Designing a minibinder against a cysteine-rich VLP domain-containing protein

The target is a cysteine-rich VLP domain-containing protein from Oscillospiraceae.

Target sequence, possibly a single domain: MKIVCKRCLLAEIDRDAYTEKLMEYIAAVPEDKRVDEDEYQRRLELCRSCEQLANGMCAVCGCYVELRALKPNSHCPGSGKFW

Starting binder: GQEELEEERARAVLEMMRELLEQMEEALQELEENPEEYAEEFDEIDAVNIKLRFLAYYDFLRRRGRLSREARRLYRRFMRIHHRVMRIIRRRRQ

In silico complex, binder last:
């Protein structure tokens, strides 16, 4: 039995098909339902440098980081707890 | 070989779809039982994140010609459950 590389599978997902929908939704989220822009960009920068990132998704949870990082009561799902 | 590897990958993706359906089903149950308290922990952002991930996995199988009967059943159930969850979340915002 071969071990399936989750990060490899996430990298094969066609991100382009969902990028527009993702961005449209993020733009529509009210300010009182999201972290402020400085915190959002801080979280995203940490995800951009993370080894778990594959095709915009975190290999730990499979979540789109741009959505997870947006939530005020959310935190990095990885063992490193970067945010 | 290559066919065996593709089947293992498709099986793993199908398992991930099952997990996402379970998450959505759990969310529905919690929203129905504790709508006011659970809404602070599970909102529209979470539901959209799960949906986009589910659809990406479904599309992964579709592009590879690996849409099994189970994958199609998961899709129908997921979309039904997701609709109910979104309806509850949006009704509370009014």
């Amino acid at each position: 039995m071969k071990i399936v590389c989750k990060r490899c599978l996430l990298a094969e997902i066609d991100r382009d098909a969902y990028t527009e929908k993702l961005m449209e939704y993020i733009a529509a989220v009210p300010e009182d339902k999201r972290v402020d822009e400085d915190e959002y960009q801080r979280r995203l920068e940490l995800c951009r440098s993370c080894e778990q990132l594959a095709n915009g998704m975190c290999a730990v949870c499979g979540c789109y980081v741009e959505l997870r990082a947006l939530k005020p009561n959310s935190h990095c799902p990885g063992s490193g707890k970067f945010w | 070989g290559q066919e065996e590897l593709e089947e293992e990958r498709a099986r793993a993706v199908l398992e991930m779809m099952r997990e996402l359906l379970e998450q959505m089903e759990e969310a529905l149950q919690e929203l129905e039982e504790n709508p006011e308290e659970y809404a602070e922990e599970f909102d529209e952002i979470d539901a959209v994140n799960i949906k986009l991930r589910f659809l990406a996995y479904y599309d992964f199988l579709r592009r590879r010609g690996r849409l099994s009967r189970e994958a199609r059943r998961l899709y129908r159930r997921f979309m039904r459950i997701h609709h109910r969850v979104m309806r509850i979340i949006r009704r509370r915002r009014q």

Every structure and binding outcome here is a prediction drawn from a model of the interface, not a measurement.

Candidate 1. Problem: Binder Arg9 rests on target Leu9 and forms a salt bridge with Glu12, Asp43 pairs with target Lys71, and Leu52 lies against target Leu22 and Tyr64. Is it worth mutating Arg9 to Lys, Asp43 to Ser and Leu52 to Phe? Solution: Probably, yes. A gain in binding is predicted, so this becomes the baseline, the design that candidates build on until one improves on it. Lys9 keeps its salt bridge, Ser43 only grazes Lys71, and Phe52 additionally reaches target Tyr18 and Lys21. The larger ring may fill this mostly nonpolar patch better, though its share is not isolated.

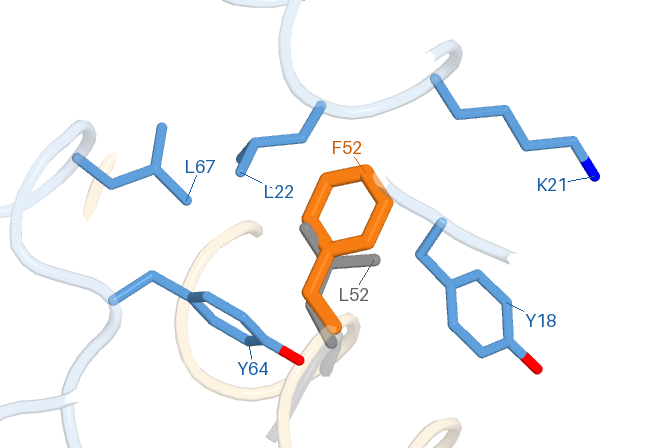
Leu52 to Phe beside target Tyr18, Lys21, Leu22 and Tyr64, with the old side chain gray, the new one orange and target residues blue. These views use one predicted model apiece and draw its polar contacts as dashes; the description keeps to bonds found in a majority of the models.

Candidate 2. Problem: Binder Asn49 hydrogen-bonds to the backbone of target Tyr64 and touches Cys63 and Leu67, while Arg63 pairs with target Asp14. Tighter or looser binding after Asn49 to Tyr and Arg63 to Glu? Solution: Far looser, by prediction. No reliable bound arrangement emerges. Tyrosine may be too bulky for asparagine's place, and glutamate could repel Asp14.

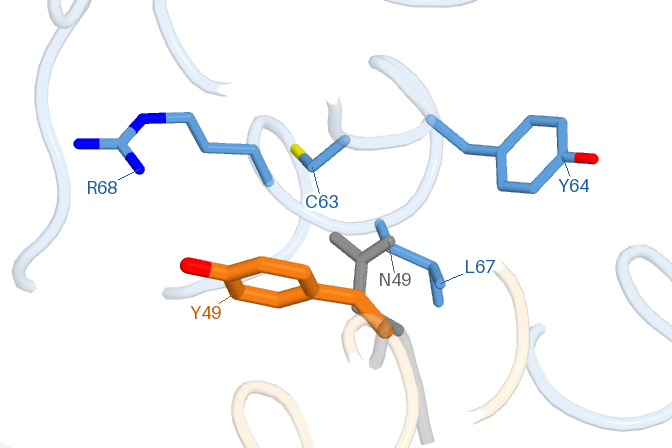
Asn49 to Tyr beside target Cys63, Tyr64 and Leu67.

Candidate 3. Problem: Binder Met16 touches target Leu9, Phe60 covers target Glu12 and Ile13, and Arg64 grazes that same glutamate. Is binding lower or higher after Met16 to His, Phe60 to Ile and Arg64 to Val? Solution: Lower, in the model. His16 hardly reaches Leu9, Ile60 keeps both partners, and Val64 makes no lasting contact. Binder Arg63 also loses its salt bridge to target Asp14, so reduced packing and charge pairing may both contribute.

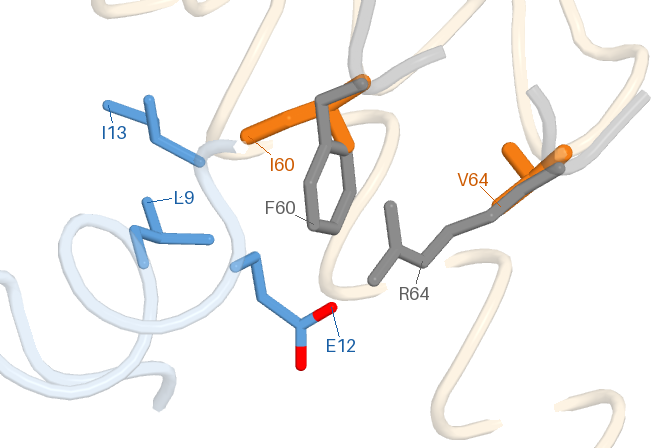
Phe60 to Ile and Arg64 to Val near target Leu9, Glu12 and Ile13.

Candidate 4. Problem: Binder Lys9 lies against target Leu9 and pairs with Glu12, while Ala12 skims target Ile3 and Leu9. Are Lys9 to Leu and Ala12 to Ile worth making? Solution: Probably not; binding is predicted to fall. Both new side chains settle on target Val4. That nonpolar contact apparently cannot replace the lysine's salt bridge and packing.

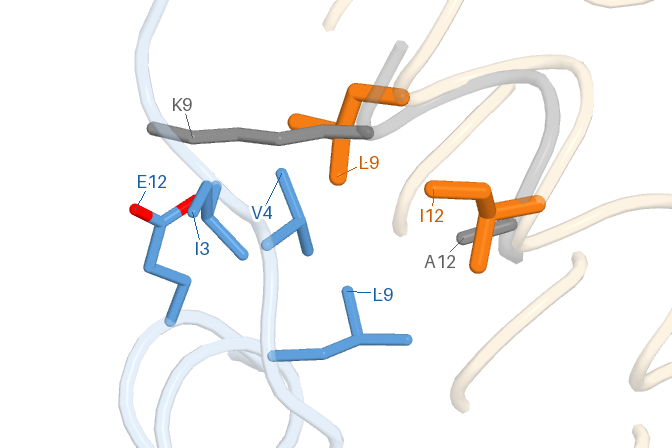
Lys9 to Leu and Ala12 to Ile near target Ile3, Val4, Leu9 and Glu12.

Candidate 5. Problem: Binder Leu55 leans on target Tyr18, Ala56 grazes target Ile13, Tyr18 and Tyr64, and Arg63 pairs with target Asp14. Tighter or looser after Leu55 to Val, Ala56 to Ile and Arg63 to Tyr? Solution: Looser binding is expected. Val55 retains Tyr18 and Ile56 meets its neighbors more fully, but the Asp14 bridge disappears and binder Phe60 leaves target Glu12 and Ile13. These losses seem to outweigh the added packing.

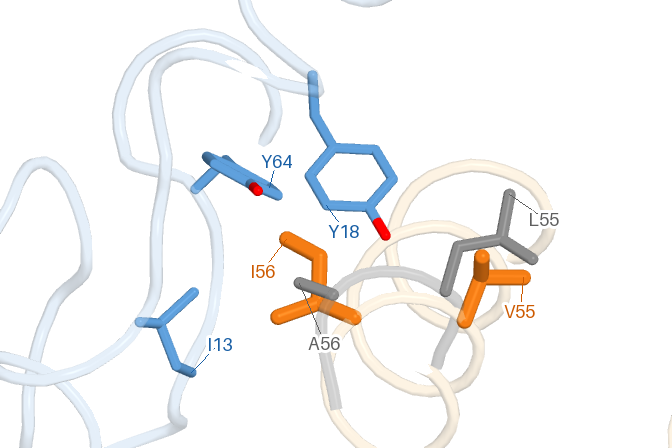
Ala56 to Ile and Leu55 to Val beside target Ile13, Tyr18 and Tyr64.

Candidate 6. Problem: Binder Glu8 touches target Lys2 and Ile3, Asn49 bonds to the target's Tyr64 backbone, and Ala56 skims target Ile13, Tyr18 and Tyr64. Is binding lower or higher after Glu8 to Leu, Asn49 to Ile and Ala56 to Leu? Solution: Much lower, as computed, with no dependable placement of the binder. Isoleucine's side chain cannot hydrogen-bond, and a second collapse involving Asn49 suggests that this bond matters, although other mutations are present both times.

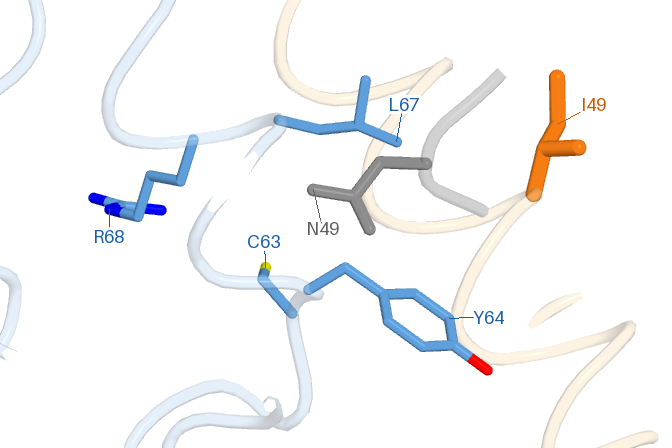
Asn49 to Ile, overlaid on the baseline's pose, near target Cys63, Tyr64 and Leu67.

Candidate 7. Problem: Binder Glu8 rests against target Lys2 and Ile3, while His83, in the binder's fourth helix, has no regular target partner. Would Glu8 to Ala and His83 to Arg pay off? Solution: Not for binding; essentially no change is expected, and neither is kept. Ala8 just brushes target Val4 and Arg83 stays unengaged, suggesting that the glutamate's contacts add little.

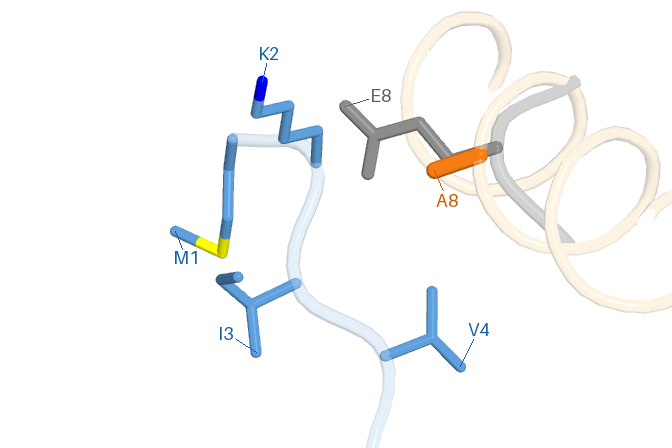
Glu8 to Ala near target Met1, Lys2, Ile3 and Val4.

Candidate 8. Problem: Binder Asp59 touches and hydrogen-bonds to target Tyr18, and Arg63 pairs with target Asp14. Tighter or looser after Asp59 to His and Arg63 to Lys? Solution: Neither, really, in the prediction, so the baseline stands. His59 scarcely meets Tyr18, while Lys63 preserves the salt bridge. The hydrogen bond looks dispensable, and either positive side chain can partner Asp14.

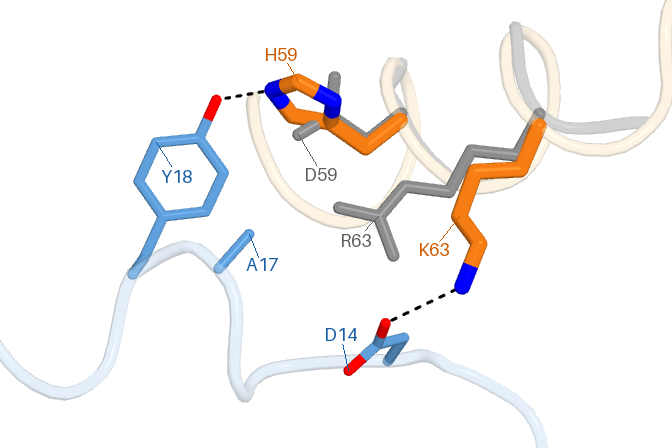
Asp59 to His and Arg63 to Lys beside target Asp14, Ala17 and Tyr18.

Candidate 9. Problem: Binder Glu8 contacts target Lys2 and Ile3, Tyr57 rests on target Ile13, and Asp59 bonds to target Tyr18. Is binding lower or higher after Glu8 to Leu, Tyr57 to Val and Asp59 to Leu? Solution: Lower, the model predicts. Leu8 shifts to target Met1, Val57 still meets Ile13, and Leu59 touches Tyr18 without a hydrogen bond. Since positions 8 and 59 tolerate other changes, losing the tyrosine's bulk may matter, but the contacts do not settle it.

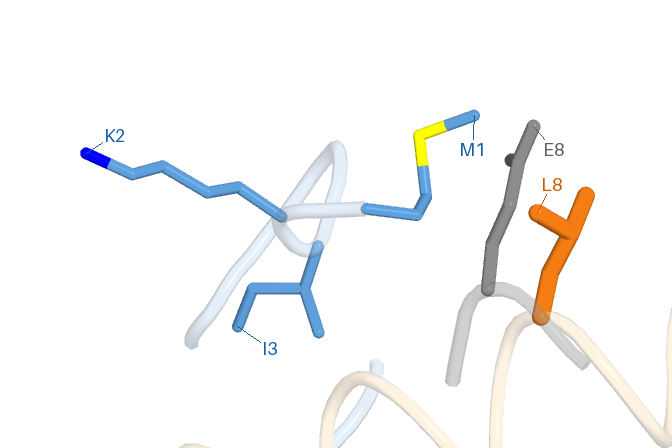
Glu8 to Leu near target Met1, Lys2 and Ile3.

Candidate 10. Problem: Binder Ile45 nestles against target Leu67, Leu70 and Lys71, and Asp59 bonds to target Tyr18. Is it worth changing Ile45 to Glu and Asp59 to Met? Solution: Probably not; binding is predicted to fall sharply. Glu45 leaves that patch to hydrogen-bond with target Tyr25, while Met59 still touches Tyr18. The likelier cause is position 45, where a charged group is a poor match for leucines.

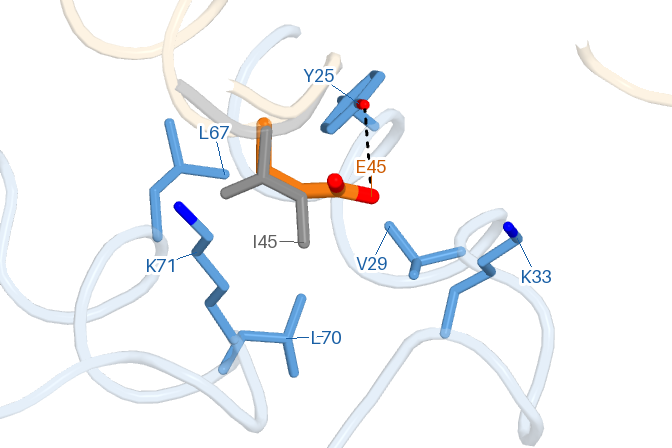
Ile45 to Glu among target Tyr25, Leu67, Leu70 and Lys71.

Candidate 11. Problem: Binder Asp46 forms a salt bridge with target Lys71, Asp59 bonds to target Tyr18, and Arg64 brushes target Glu12. Tighter or looser after Asp46 to Leu, Asp59 to Asn and Arg64 to Gly? Solution: Much looser, as modelled. Leu46 and Gly64 make no stable target contact, and Asn59 only skims Tyr18. The missing Lys71 bridge is a plausible cause, and flexible glycine may also weaken the helix.

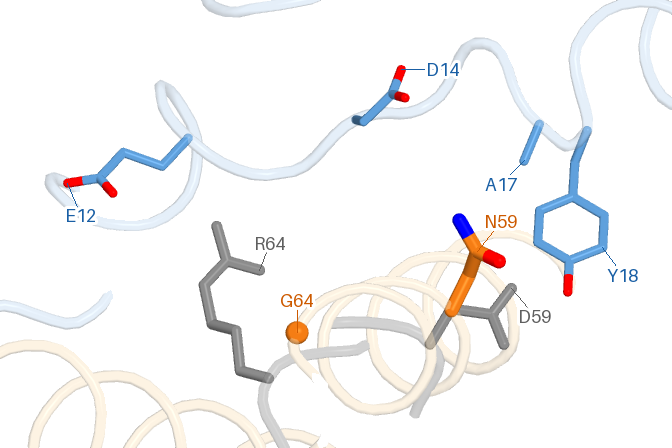
Asp59 to Asn and Arg64 to Gly near target Glu12, Asp14 and Tyr18.

Candidate 12. Problem: Binder Phe52 sits among target Tyr18, Lys21, Leu22 and Tyr64, Phe60 covers target Glu12 and Ile13, and His82 has no lasting target partner. Is binding lower or higher after Phe52 to Leu, Phe60 to Tyr and His82 to Tyr? Solution: Predicted binding is lower. Leu52 loses Tyr18 and Lys21, and binder Glu44 loses its hydrogen bond to target Tyr25. Tyr60 adds target Leu9 and a hydrogen bond to Glu12, while Tyr82 stays unengaged. The losses around position 52 probably outweigh those gains.

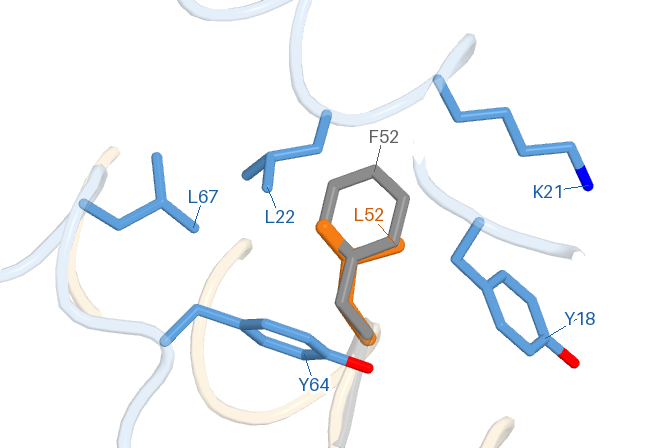
Phe52 to Leu beside target Tyr18, Lys21, Leu22 and Tyr64.

Candidate 13. Problem: Binder Glu8 touches target Lys2 and Ile3, and Arg63 pairs with target Asp14. Are Glu8 to Lys and Arg63 to Lys worthwhile? Solution: Probably, yes. Stronger binding is predicted, and both enter the baseline. Lys8 merely grazes target Met1, Lys2 and Val4, and Lys63 keeps the bridge. Elsewhere, the binder's Glu41 backbone bonds to target Lys71, and Phe60 reaches target Leu9. That backbone bond also appears in poorer candidates, so the contacts offer no clear explanation.

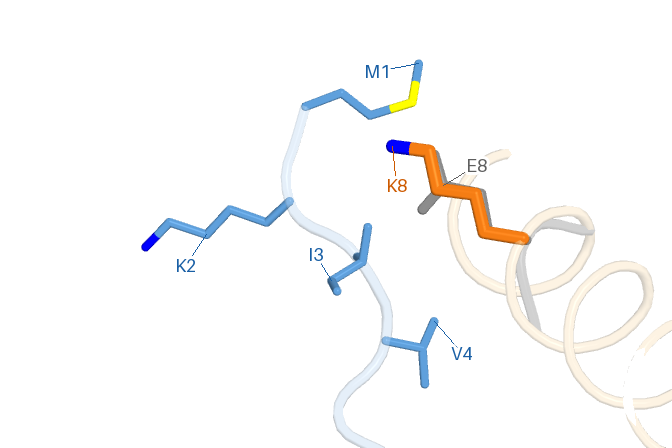
Glu8 to Lys near target Met1, Lys2, Ile3 and Val4.

Candidate 14. Problem: Binder Arg53 hydrogen-bonds to the backbone of target Cys61 and Gly62 and lies on Tyr64, while Ala56 and Asp59 contact target Tyr18. Tighter or looser after Arg53 to Val, Ala56 to Trp and Asp59 to Ile? Solution: Far looser, by prediction. Val53 retains only Tyr64, Trp56 meets target Ile13 and Met57, and Ile59 touches Tyr18 without hydrogen bonding. Losing arginine's backbone bonds is probably costly, and bulky tryptophan may displace the helix, since binder Glu44, Leu55 and Phe60 also lose contacts.

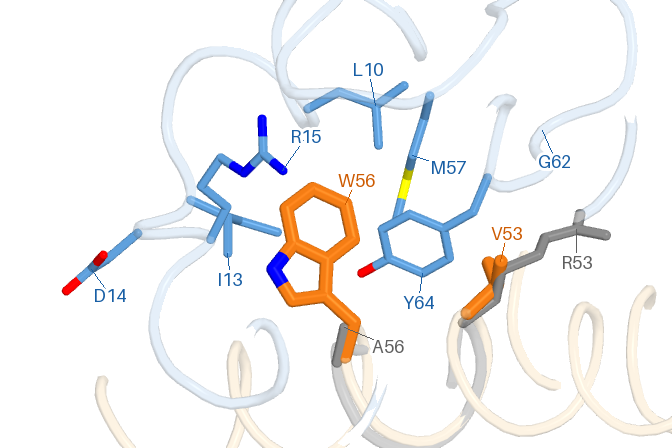
Ala56 to Trp and Arg53 to Val near target Ile13, Met57, Gly62 and Tyr64.

Candidate 15. Problem: Binder Glu15, in the first helix, and Ile50 and Lys51, in the third, have no consistent target partners. Is binding lower or higher after Glu15 to Gln, Ile50 to Leu and Lys51 to Tyr? Solution: Neither; computed binding is essentially the same, and the baseline stays. The new side chains also remain off the target, which likely explains the indifference.

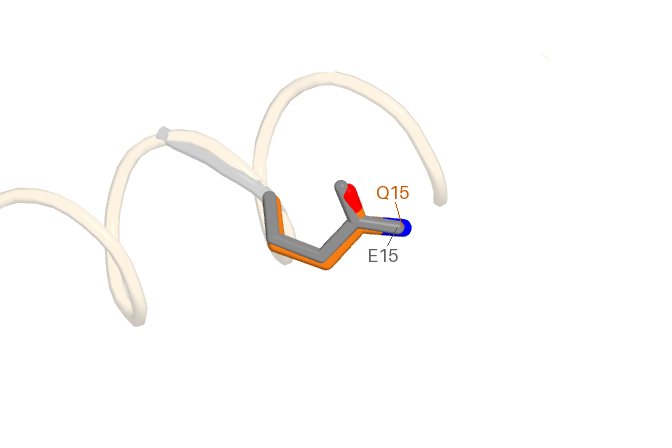
Glu15 to Gln, with no target residue near enough to draw.

Candidate 16. Problem: Binder Lys9 pairs with target Glu12, Glu44 hydrogen-bonds to target Tyr25, and Phe52 lies among target Tyr18, Lys21, Leu22 and Tyr64. Is it worth trying Lys9 to Arg, Glu44 to Gly and Phe52 to Lys? Solution: Probably not; a steep drop in binding is predicted. No trustworthy bound structure results. A charge in the ring's largely nonpolar site is a likely liability, and glycine may loosen the helix as well as forfeit the Tyr25 bond.

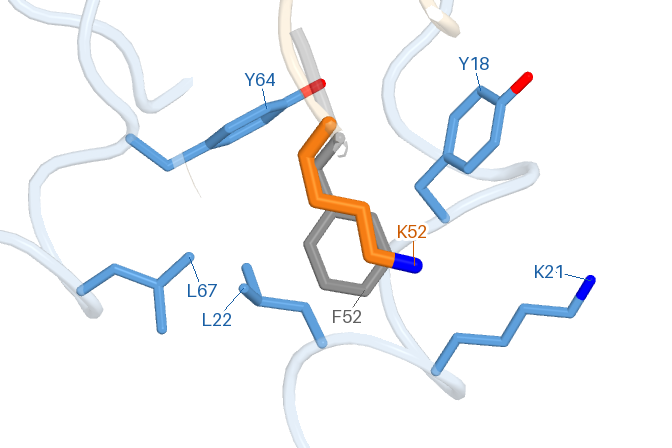
Phe52 to Lys, overlaid on the baseline's pose, near target Tyr18, Lys21, Leu22 and Tyr64.

Candidate 17. Problem: Binder Lys51 has no lasting target contact, Asp59 bonds to target Tyr18, and Phe60 covers target Leu9, Glu12 and Ile13. Tighter or looser after Lys51 to Tyr, Asp59 to Asn and Phe60 to Asn? Solution: Tighter, the model predicts, and all three join the baseline. Tyr51 stays unengaged, Asn59 rests on Tyr18, and Asn60 hydrogen-bonds to the Glu12 backbone while touching Ile13. Binder Asn49 and Arg53 gain packing against target Tyr64 and Cys63, respectively. A compact polar residue at 60 may let the helix sit better.

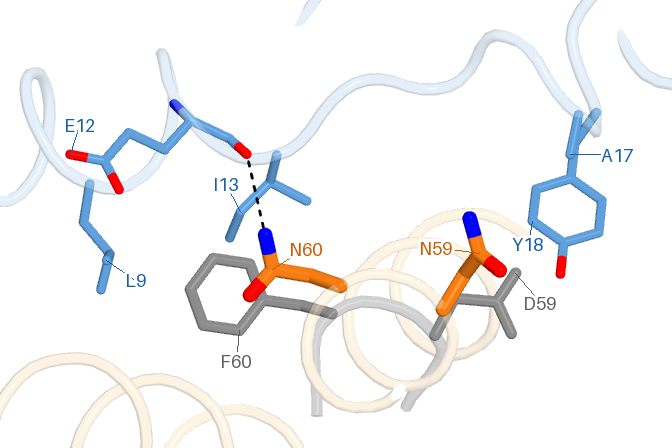
Phe60 to Asn and Asp59 to Asn beside target Glu12, Ile13 and Tyr18.

Candidate 18. Problem: Binder Asn60 bonds to the backbone of target Glu12 and touches Ile13, while binder Gly1 and Glu15 lack regular target partners. Is binding lower or higher after Gly1 to Ser, Glu15 to Gln and Asn60 to Phe? Solution: Lower, as computed. Phe60 touches both target residues but cannot supply the hydrogen bond. Ser1 and Gln15 remain off the interface, which strengthens the inference that asparagine's bond is useful.

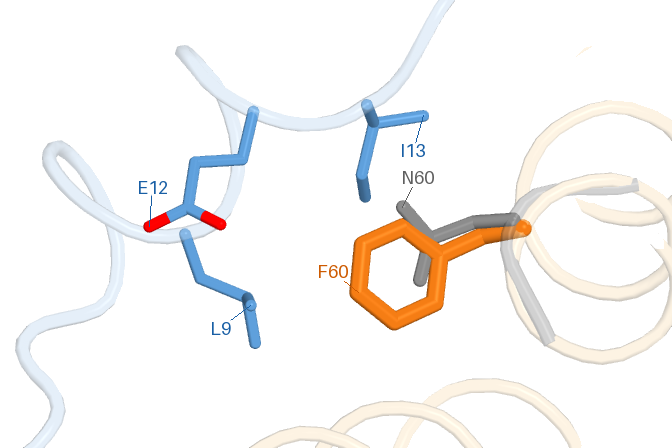
Asn60 to Phe near target Leu9, Glu12 and Ile13.

Candidate 19. Problem: Binder Glu26 makes no stable target contact, Phe52 meets target Tyr18, Lys21, Leu22 and Tyr64, and Lys63 pairs with target Asp14. Would Glu26 to Gln, Phe52 to Leu and Lys63 to Arg be worth it? Solution: Probably not; much weaker binding is expected. Leu52 and Arg63 keep the same partners, but binder Glu44 loses its bond to target Tyr25 and Asn59 slips off target Tyr18. Leucine may fill the site less well, though the contacts do not fully explain so large a fall.

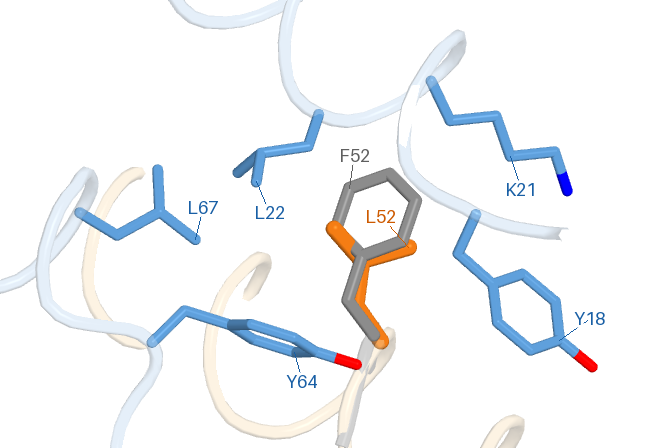
Phe52 to Leu among target Tyr18, Lys21, Leu22 and Tyr64.

The best design overall is candidate 17, which is predicted to bind far better than the start. It carries Arg9 to Lys, Asp43 to Ser and Leu52 to Phe from candidate 1, Glu8 to Lys and Arg63 to Lys from candidate 13, and its own Lys51 to Tyr, Asp59 to Asn and Phe60 to Asn.

Final binder: GQEELEEKKARAVLEMMRELLEQMEEALQELEENPEEYAEEFSEIDAVNIYFRFLAYYNNLRKRGRLSREARRLYRRFMRIHHRVMRIIRRRRQ

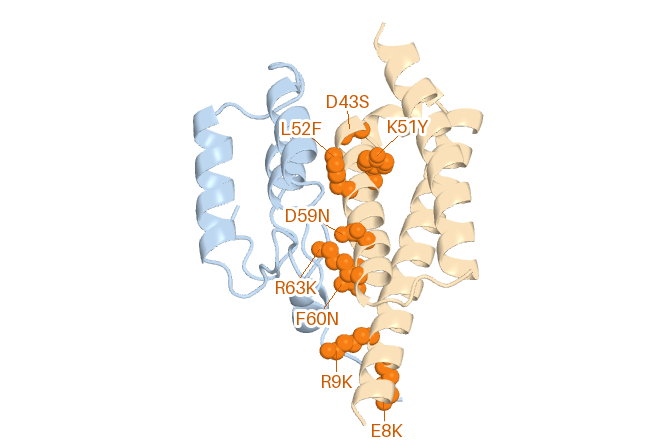
The final complex, with the target pale blue, the binder pale orange and side chains that differ from the start as orange spheres.

The predictions favor a binder whose third helix carries most of the interface, although mutations made in groups leave each position's role an inference. Its nonpolar anchors are Ile45, against target Leu67 and Leu70, and an aromatic Phe52, among target Tyr18, Lys21, Leu22 and Tyr64. Around them, the preferred side chains hydrogen-bond to the target's backbone: Asn49 to target Tyr64, Arg53 to target Gly62, and Asn60 to target Glu12.

Complementary charges are favored too, with an acid at binder position 46 for target Lys71, and lysines at 9 and 63 for target Glu12 and Asp14. Binder positions 8 and 59 accept some variety, as do 15, 50, 51 and 83, which lie off the interface. The predictions argue against charging the nonpolar anchors, shrinking Phe52 to leucine, or trading the backbone hydrogen bonds and these salt bridges for extra hydrophobic contact.